The binder covered a largely helical surface of an Xre-family antitoxin from Bacteroidales, where nonpolar patches lay among charged and polar side chains. All structures and binding changes here were a computational model's predictions, not observations.

Target: MVRIQNETTYKAAMERIEELLPLTDGNVPLTDKNLIELDLLSKLVSEYEDEHYPIKTPSLVNVMKLRMYEMGIN

Starting binder: MRLLLERRFESRHGTALFSALQDDDGTIRLFFAEEEPPLLGIGPIQQRVDSLEEAEEIVEEAIEILEMVAEALDN

The predicted pose of the binder on its target:
Amino acid sequence: MVRIQNETTYKAAMERIEELLPLTDGNVPLTDKNLIELDLLSKLVSEYEDEHYPIKTPSLVNVMKLRMYEMGIN
Amino acid sequence: MRLLLERRFESRHGTALFSALQDDDGTIRLFFAEEEPPLLGIGPIQQRVDSLEEAEEIVEEAIEILEMVAEALDN
Repeated sequence: MVRIQNETTYKAAMERIEELLPLTDGNVPLTDKNLIELDLLSKLVSEYEDEHYPIKTPSLVNVMKLRMYEMGIN
Repeated sequence: MRLLLERRFESRHGTALFSALQDDDGTIRLFFAEEEPPLLGIGPIQQRVDSLEEAEEIVEEAIEILEMVAEALDN
């Protein structure tokens, strides 16, 4: 079974997900290769995170709020 | 796999994308990414959520934050 085996591959998979998101708008068919690739990568990344980061990182909103404070925006 | 939600935030300072995808086992994940140049620069993030409703709430709050950031960058 194919699994992500190291942090470098994990980061590359996350970067690929970032590239795929703008290509998979709501009108693409289920047979779209970008959507299929996104689905496959999301599963591999999730398995890696479950194994290596069992304690959940801060939520999206919390990360955004921290970044906002770093930028000096209230 | 099933696409439950997508949302785009556009501004003169950048564009952000949200997608919520559901796996065959029912697990839902919310994805966030930014196009170049980014507004926040926090990189791609995925977050497991319990429902589409939770994903929508998170996206709504995230967009309020992006609006505040874009407004601040205008000034």

The 75-residue minibinder presented strands, loops and a helix to this surface. Each step altered the reference, the best design up to that point.

The first step was p.Ala33Gly, at a strand residue that rested on target Glu18. With it installed, the binder was predicted to be superior, and it became the reference. Gly33 only grazed target Glu18 and Leu21, but binder Glu34 gained a backbone hydrogen bond to Glu18. Removing the methyl group probably let the strand settle closer.

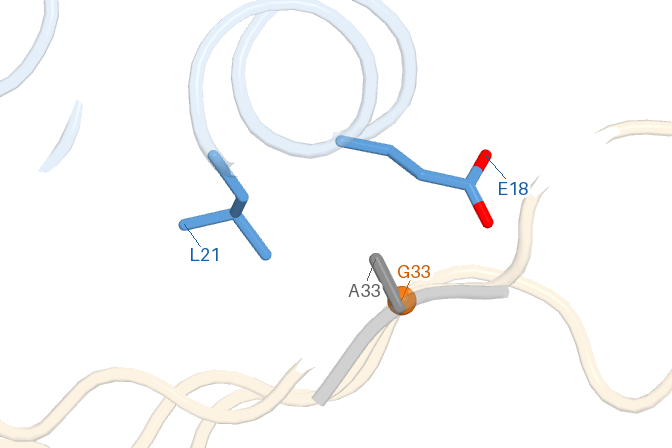
The p.Ala33Gly change beside target Glu18 and Leu21, with the old side chain gray, the new one orange and target residues blue. Throughout, dashed lines are the polar contacts of just the one model drawn; the text goes by what most predictions agree on, which may be fewer bonds.

Next came p.Leu21Phe/p.Leu66Ala. Binder Leu21, on a strand, had touched target Leu38, and helical Leu66 had touched target Met64. The variant was modelled as binding much more strongly, and both changes were kept. Phe21 spanned target Leu35 and Leu38, binder Met1 and Phe31 also reached Leu38, and Ala66 hardly met Met64. A fuller hydrophobic cluster seemed the likely reason, though neither change was tested alone.

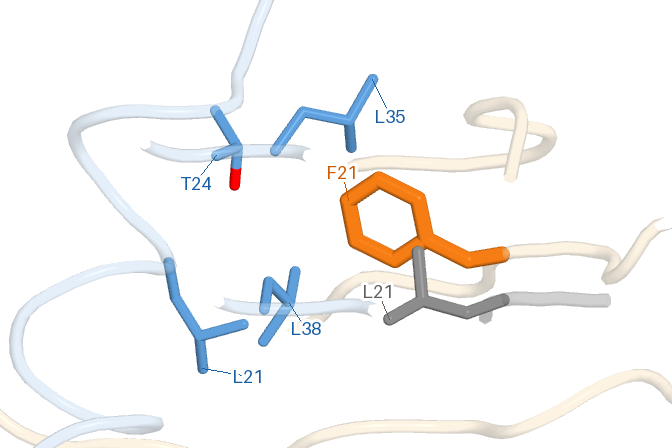
The p.Leu21Phe change with target Leu21, Thr24, Leu35 and Leu38.

The p.Phe31Asn change replaced a strand residue lying against target Ile17, Leu21, Leu38 and Ser42. Predicted affinity fell sharply. Asn31 retained only Ile17 and Leu21, and new polar contacts elsewhere, including a salt bridge from binder Arg8 to target Asp25, did not compensate. A small amide presumably covered this greasy patch poorly.

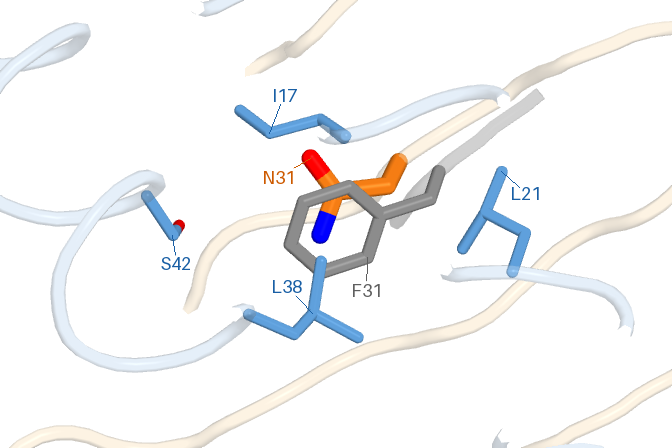
The p.Phe31Asn change with target Ile17, Leu21, Leu38 and Ser42.

In p.Ile45Met/p.Ala66Tyr, the outgoing strand isoleucine had sat on target Leu60 and Val63, while the alanine had skimmed target Met64. Afterwards the binder showed a computed loss in affinity. Met45 kept the same partners and Tyr66 leaned on Met64, but binder Leu73 left target Met71. The tyrosine may have nudged the helix, or flexible methionine may have fitted less snugly.

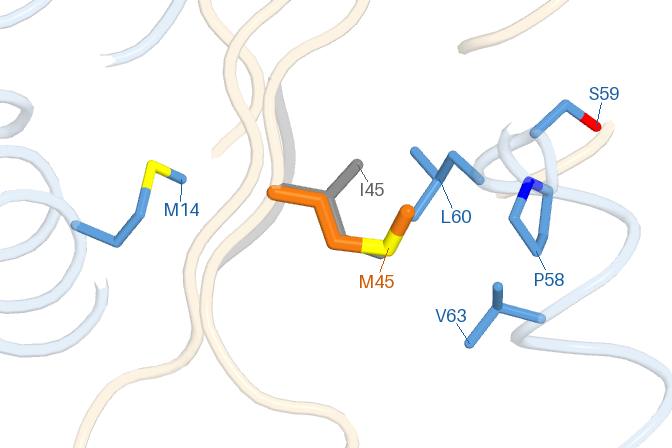
The p.Ile45Met change with target Met14, Leu60 and Val63.

The step p.Met1His/p.Gly33Glu altered the terminal methionine, which lay on target Leu35, Leu38 and Asp39, and the glycine near target Glu18 and Leu21. The model rated this binder far inferior. The pose shifted, neither new residue held a steady contact, and binder Phe21 lost target Leu35. Histidine probably suited the leucines poorly, and glutamate may have been crowded or repelled by Glu18.

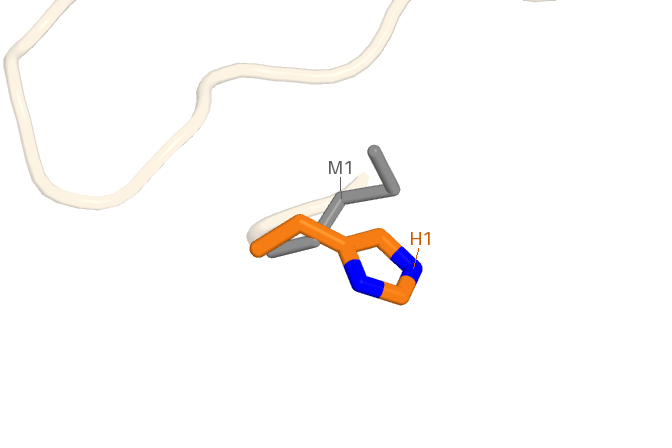
The p.Met1His change, with the old binder laid onto the new pose and no target residue near enough to draw.

With p.Phe21Glu/p.Arg29Ala, the binder exchanged the ring on target Leu35 and Leu38 and the strand arginine hydrogen-bonded to target Ser46. Modelled binding was much weaker than the reference's. The binder moved, both replacements lacked stable partners, and its Met1 came away too. Placing a charge against leucines was a plausible cause, inseparable here from the lost hydrogen bond.

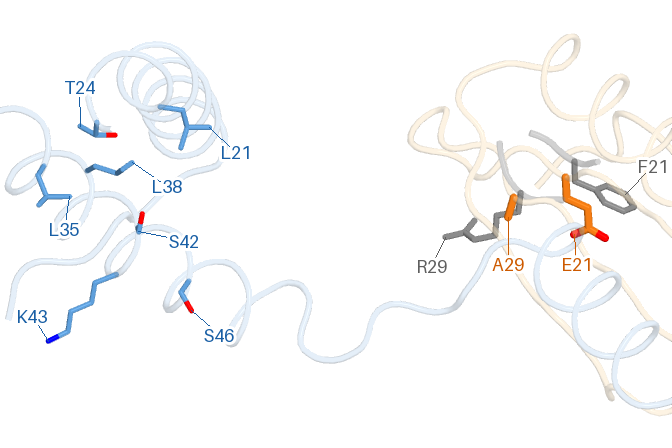
The p.Phe21Glu/p.Arg29Ala changes with target Leu35, Leu38, Ser42 and Ser46.

The pair p.Phe21Leu/p.Ile42Val trimmed the same ring and a loop isoleucine touching target Val63, Met64 and Arg67. Predicted affinity dropped steeply. No reliable bound arrangement emerged, so new contacts could not be read. Leucine at binder position 21 had docked in the starting design, which suggested that the valine, or the combination, contributed.

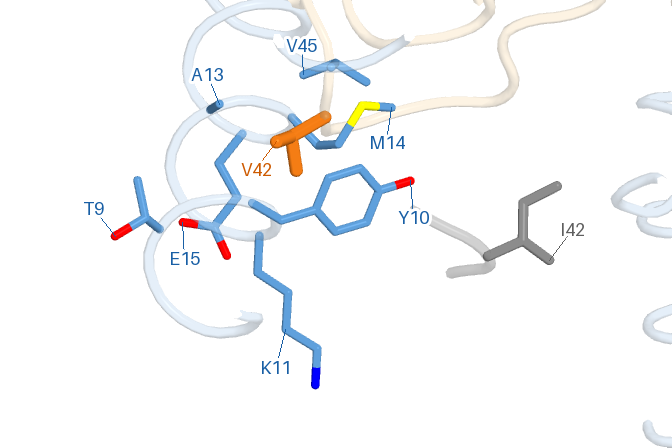
The p.Ile42Val change, laid onto the earlier pose, near target Tyr10, Met14 and Val45.

Then came p.Glu36Lys/p.Gln46Met. The loop glutamate had no lasting target contact; the strand glutamine touched target Val45 and hydrogen-bonded to target Ser46 and the Ser42 backbone. The binder showed a predicted gain in affinity and became the reference. Met46 lay against those same residues, while Lys36 stayed free. Nonpolar packing may have served better than hydrogen bonds here, although lysine could also have helped by favoring the acidic target surface from a distance.

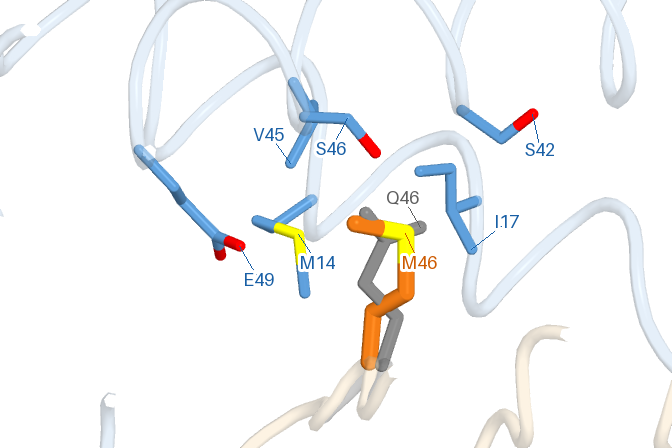
The p.Gln46Met change with target Ser42, Val45 and Ser46.

The step p.Ile45Lys/p.Ala72Val replaced the isoleucine on target Leu60 and Val63 and a helical alanine against target Ile73. The resulting binder was expected to be far inferior, and the model could not place it with confidence. Burying lysine's charge would probably have been costly, and branched valine might have strained the helix.

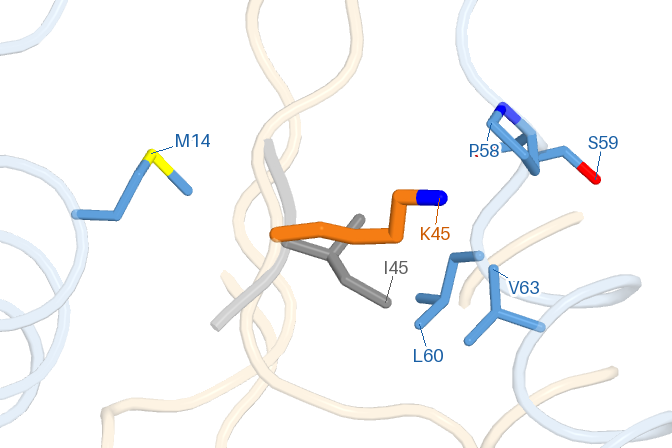
The p.Ile45Lys change, laid onto the earlier pose, with target Met14, Leu60 and Val63.

In p.Leu3Asp/p.Glu34Ile, both sites were on strands: the leucine had rested on target Asp25, and the glutamate's backbone had bonded to target Glu18. The variant was computed to bind much less strongly. Asp3 only brushed target Thr24 and Gly26, Ile34 preserved the backbone bond, and binder Ile45 and Leu73 lost target Leu60 and Met71, respectively. Repulsion between Asp3 and Asp25 offered one explanation.

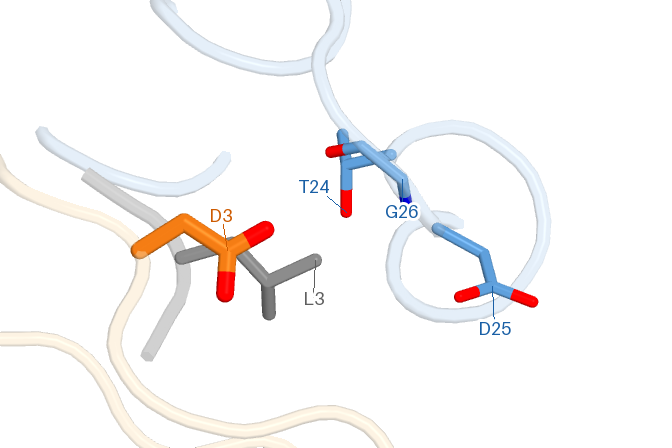
The p.Leu3Asp change with target Thr24, Asp25 and Gly26.

The step p.Asp23Glu/p.Leu40Arg involved a strand aspartate close to the like-charged target Asp39, and a loop leucine that touched target Met64 and Arg67 and bonded to the latter through its backbone. Predicted affinity went far down, with no trustworthy pose. The glutamate would have preserved the existing repulsion, while the arginine may have added another against Arg67.

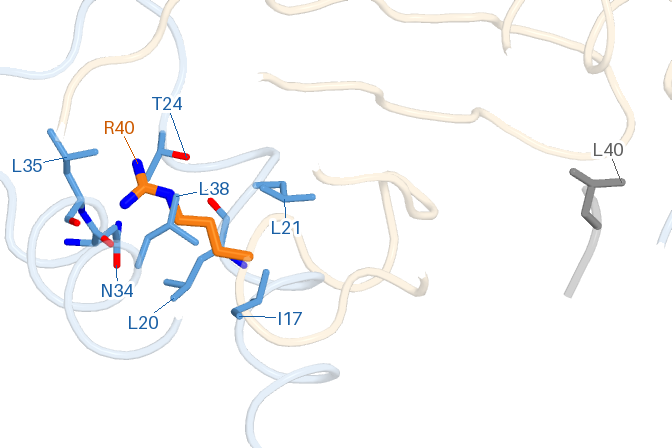
The p.Leu40Arg change, laid onto the earlier pose, near target Leu21, Leu35 and Leu38.

The pair p.Phe31Trp/p.Ile45Ala enlarged the ring on target Ile17, Leu21, Leu38 and Ser42 and shortened the side chain on target Leu60 and Val63. A large loss in affinity was predicted, and the docking was uncertain. Tryptophan may have overfilled one site, or alanine left a hollow at the other.

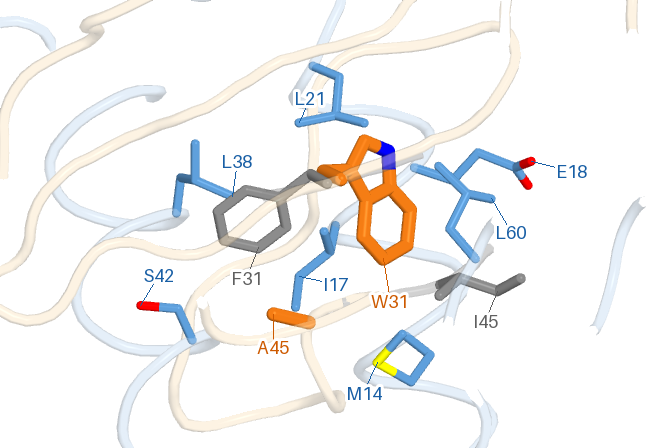
The p.Phe31Trp/p.Ile45Ala changes, laid onto the earlier pose, with target Ile17, Leu21, Leu38 and Leu60.

The single change p.Pro44Tyr replaced a loop proline nestled against target Met14 and Glu18. With it installed, the binder was modelled as far inferior and found no dependable placement. Proline probably held the loop in shape while fitting a space too tight for tyrosine.

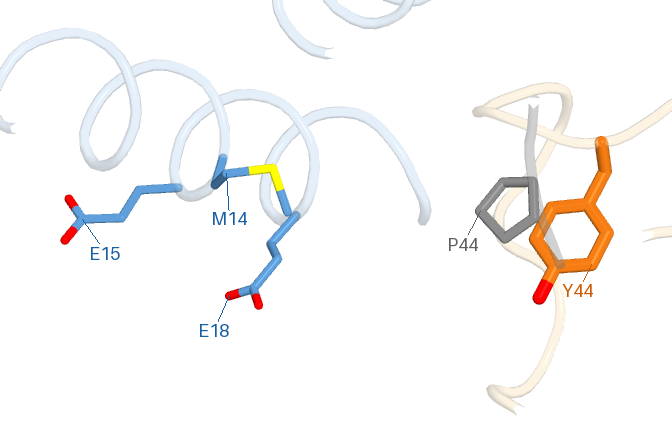
The p.Pro44Tyr change with target Met14, Glu15 and Glu18.

The step p.Phe31Met/p.Gly33Tyr revisited the ring on target Ile17, Leu21, Leu38 and Ser42 and the glycine beside target Glu18 and Leu21. Predicted binding was much weaker. Met31 kept only Leu21 and Leu38; Tyr33 reached target Leu21 and Pro22, but binder Leu17 lost both. Tyrosine apparently displaced existing packing, while methionine covered less than the ring had.

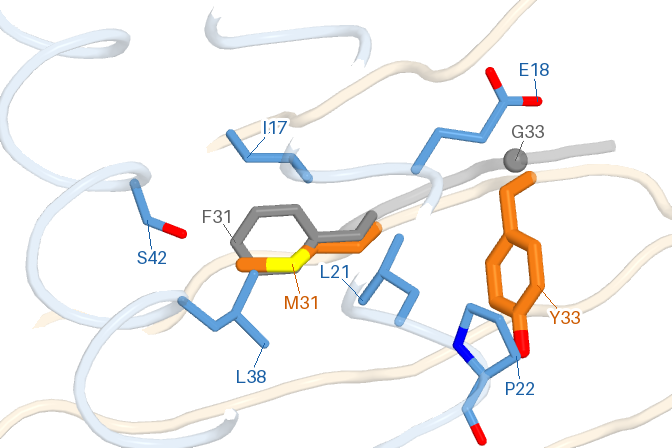
The p.Phe31Met/p.Gly33Tyr changes with target Ile17, Leu21, Pro22 and Leu38.

In p.Ile42Leu/p.Met46Ser, the isoleucine had touched target Val63, Met64 and Arg67, and the methionine target Ser42, Val45 and Ser46. Computed affinity declined greatly. Leu42 kept its partners, but the binder's new Ser46 met only target Met14, and a new salt bridge from binder Arg29 to target Glu49 did not offset the losses. Serine was probably too short, though leucine's different branching could also have mattered.

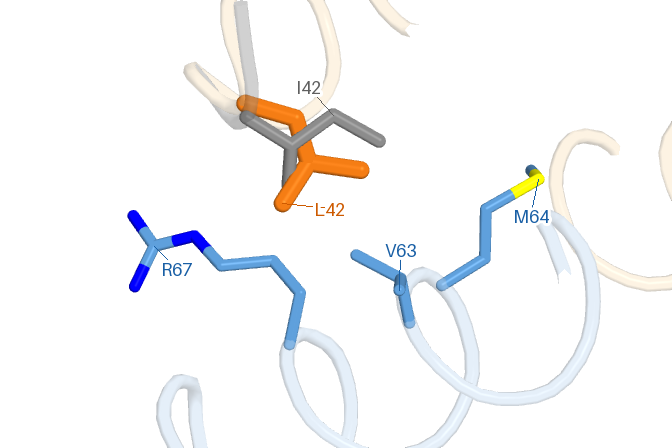
The p.Ile42Leu change with target Val63, Met64 and Arg67.

The step p.Glu34Asp/p.Glu61Pro changed the strand residue backbone-bonded to target Glu18 and a helical glutamate that touched target Val61 and formed a salt bridge with target Lys65. The model indicated a large loss in affinity. Asp34 gave up its bond and met Val61 instead, while Pro61 had no consistent partner. Besides removing the salt bridge, proline probably distorted the helix.

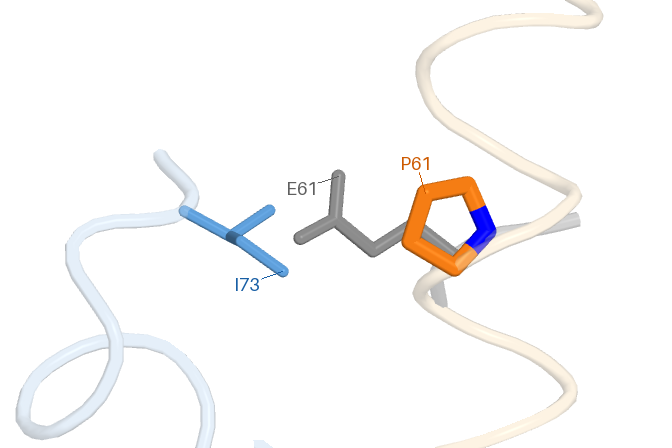
The p.Glu61Pro change, with the old binder laid onto the new pose, near target Ile73.

The best design overall carried p.Leu21Phe/p.Ala33Gly/p.Glu36Lys/p.Gln46Met/p.Leu66Ala. It had a confidently modelled interface and was predicted to bind far better than the start.

Final binder: MRLLLERRFESRHGTALFSAFQDDDGTIRLFFGEEKPPLLGIGPIMQRVDSLEEAEEIVEEAIEIAEMVAEALDN

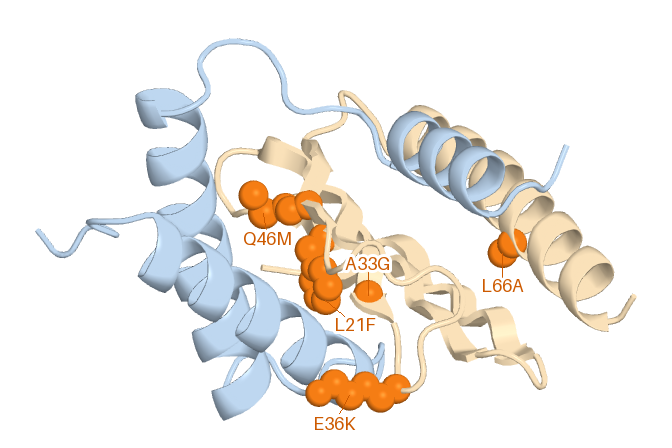
The final complex, with the target pale blue, the binder pale orange and side chains differing from the start as orange spheres.

The predictions favored close nonpolar coverage of this target. Binder Phe21 and Phe31, supported by Met1, covered the patch formed by target Ile17, Leu21, Leu35 and Leu38. Binder Leu40, Ile42 and Ile45 covered target Leu60, Val63, Met64 and Arg67, and the long Met46 side chain lay across target Val45. Near target Glu18, the model preferred glycine at binder position 33 and proline at 44. The retained polar links included binder Glu34's backbone to target Glu18, binder Arg29 to target Ser46, and binder Glu61 to target Lys65.

The predictions disfavored charged or small polar residues on the hydrophobic patches, bulk at binder positions 33 and 44, like charges facing each other, and proline within the helix. Only the preferences at binder positions 31, 33 and 44 had support from single changes; the others were inferred from paired changes and contacts.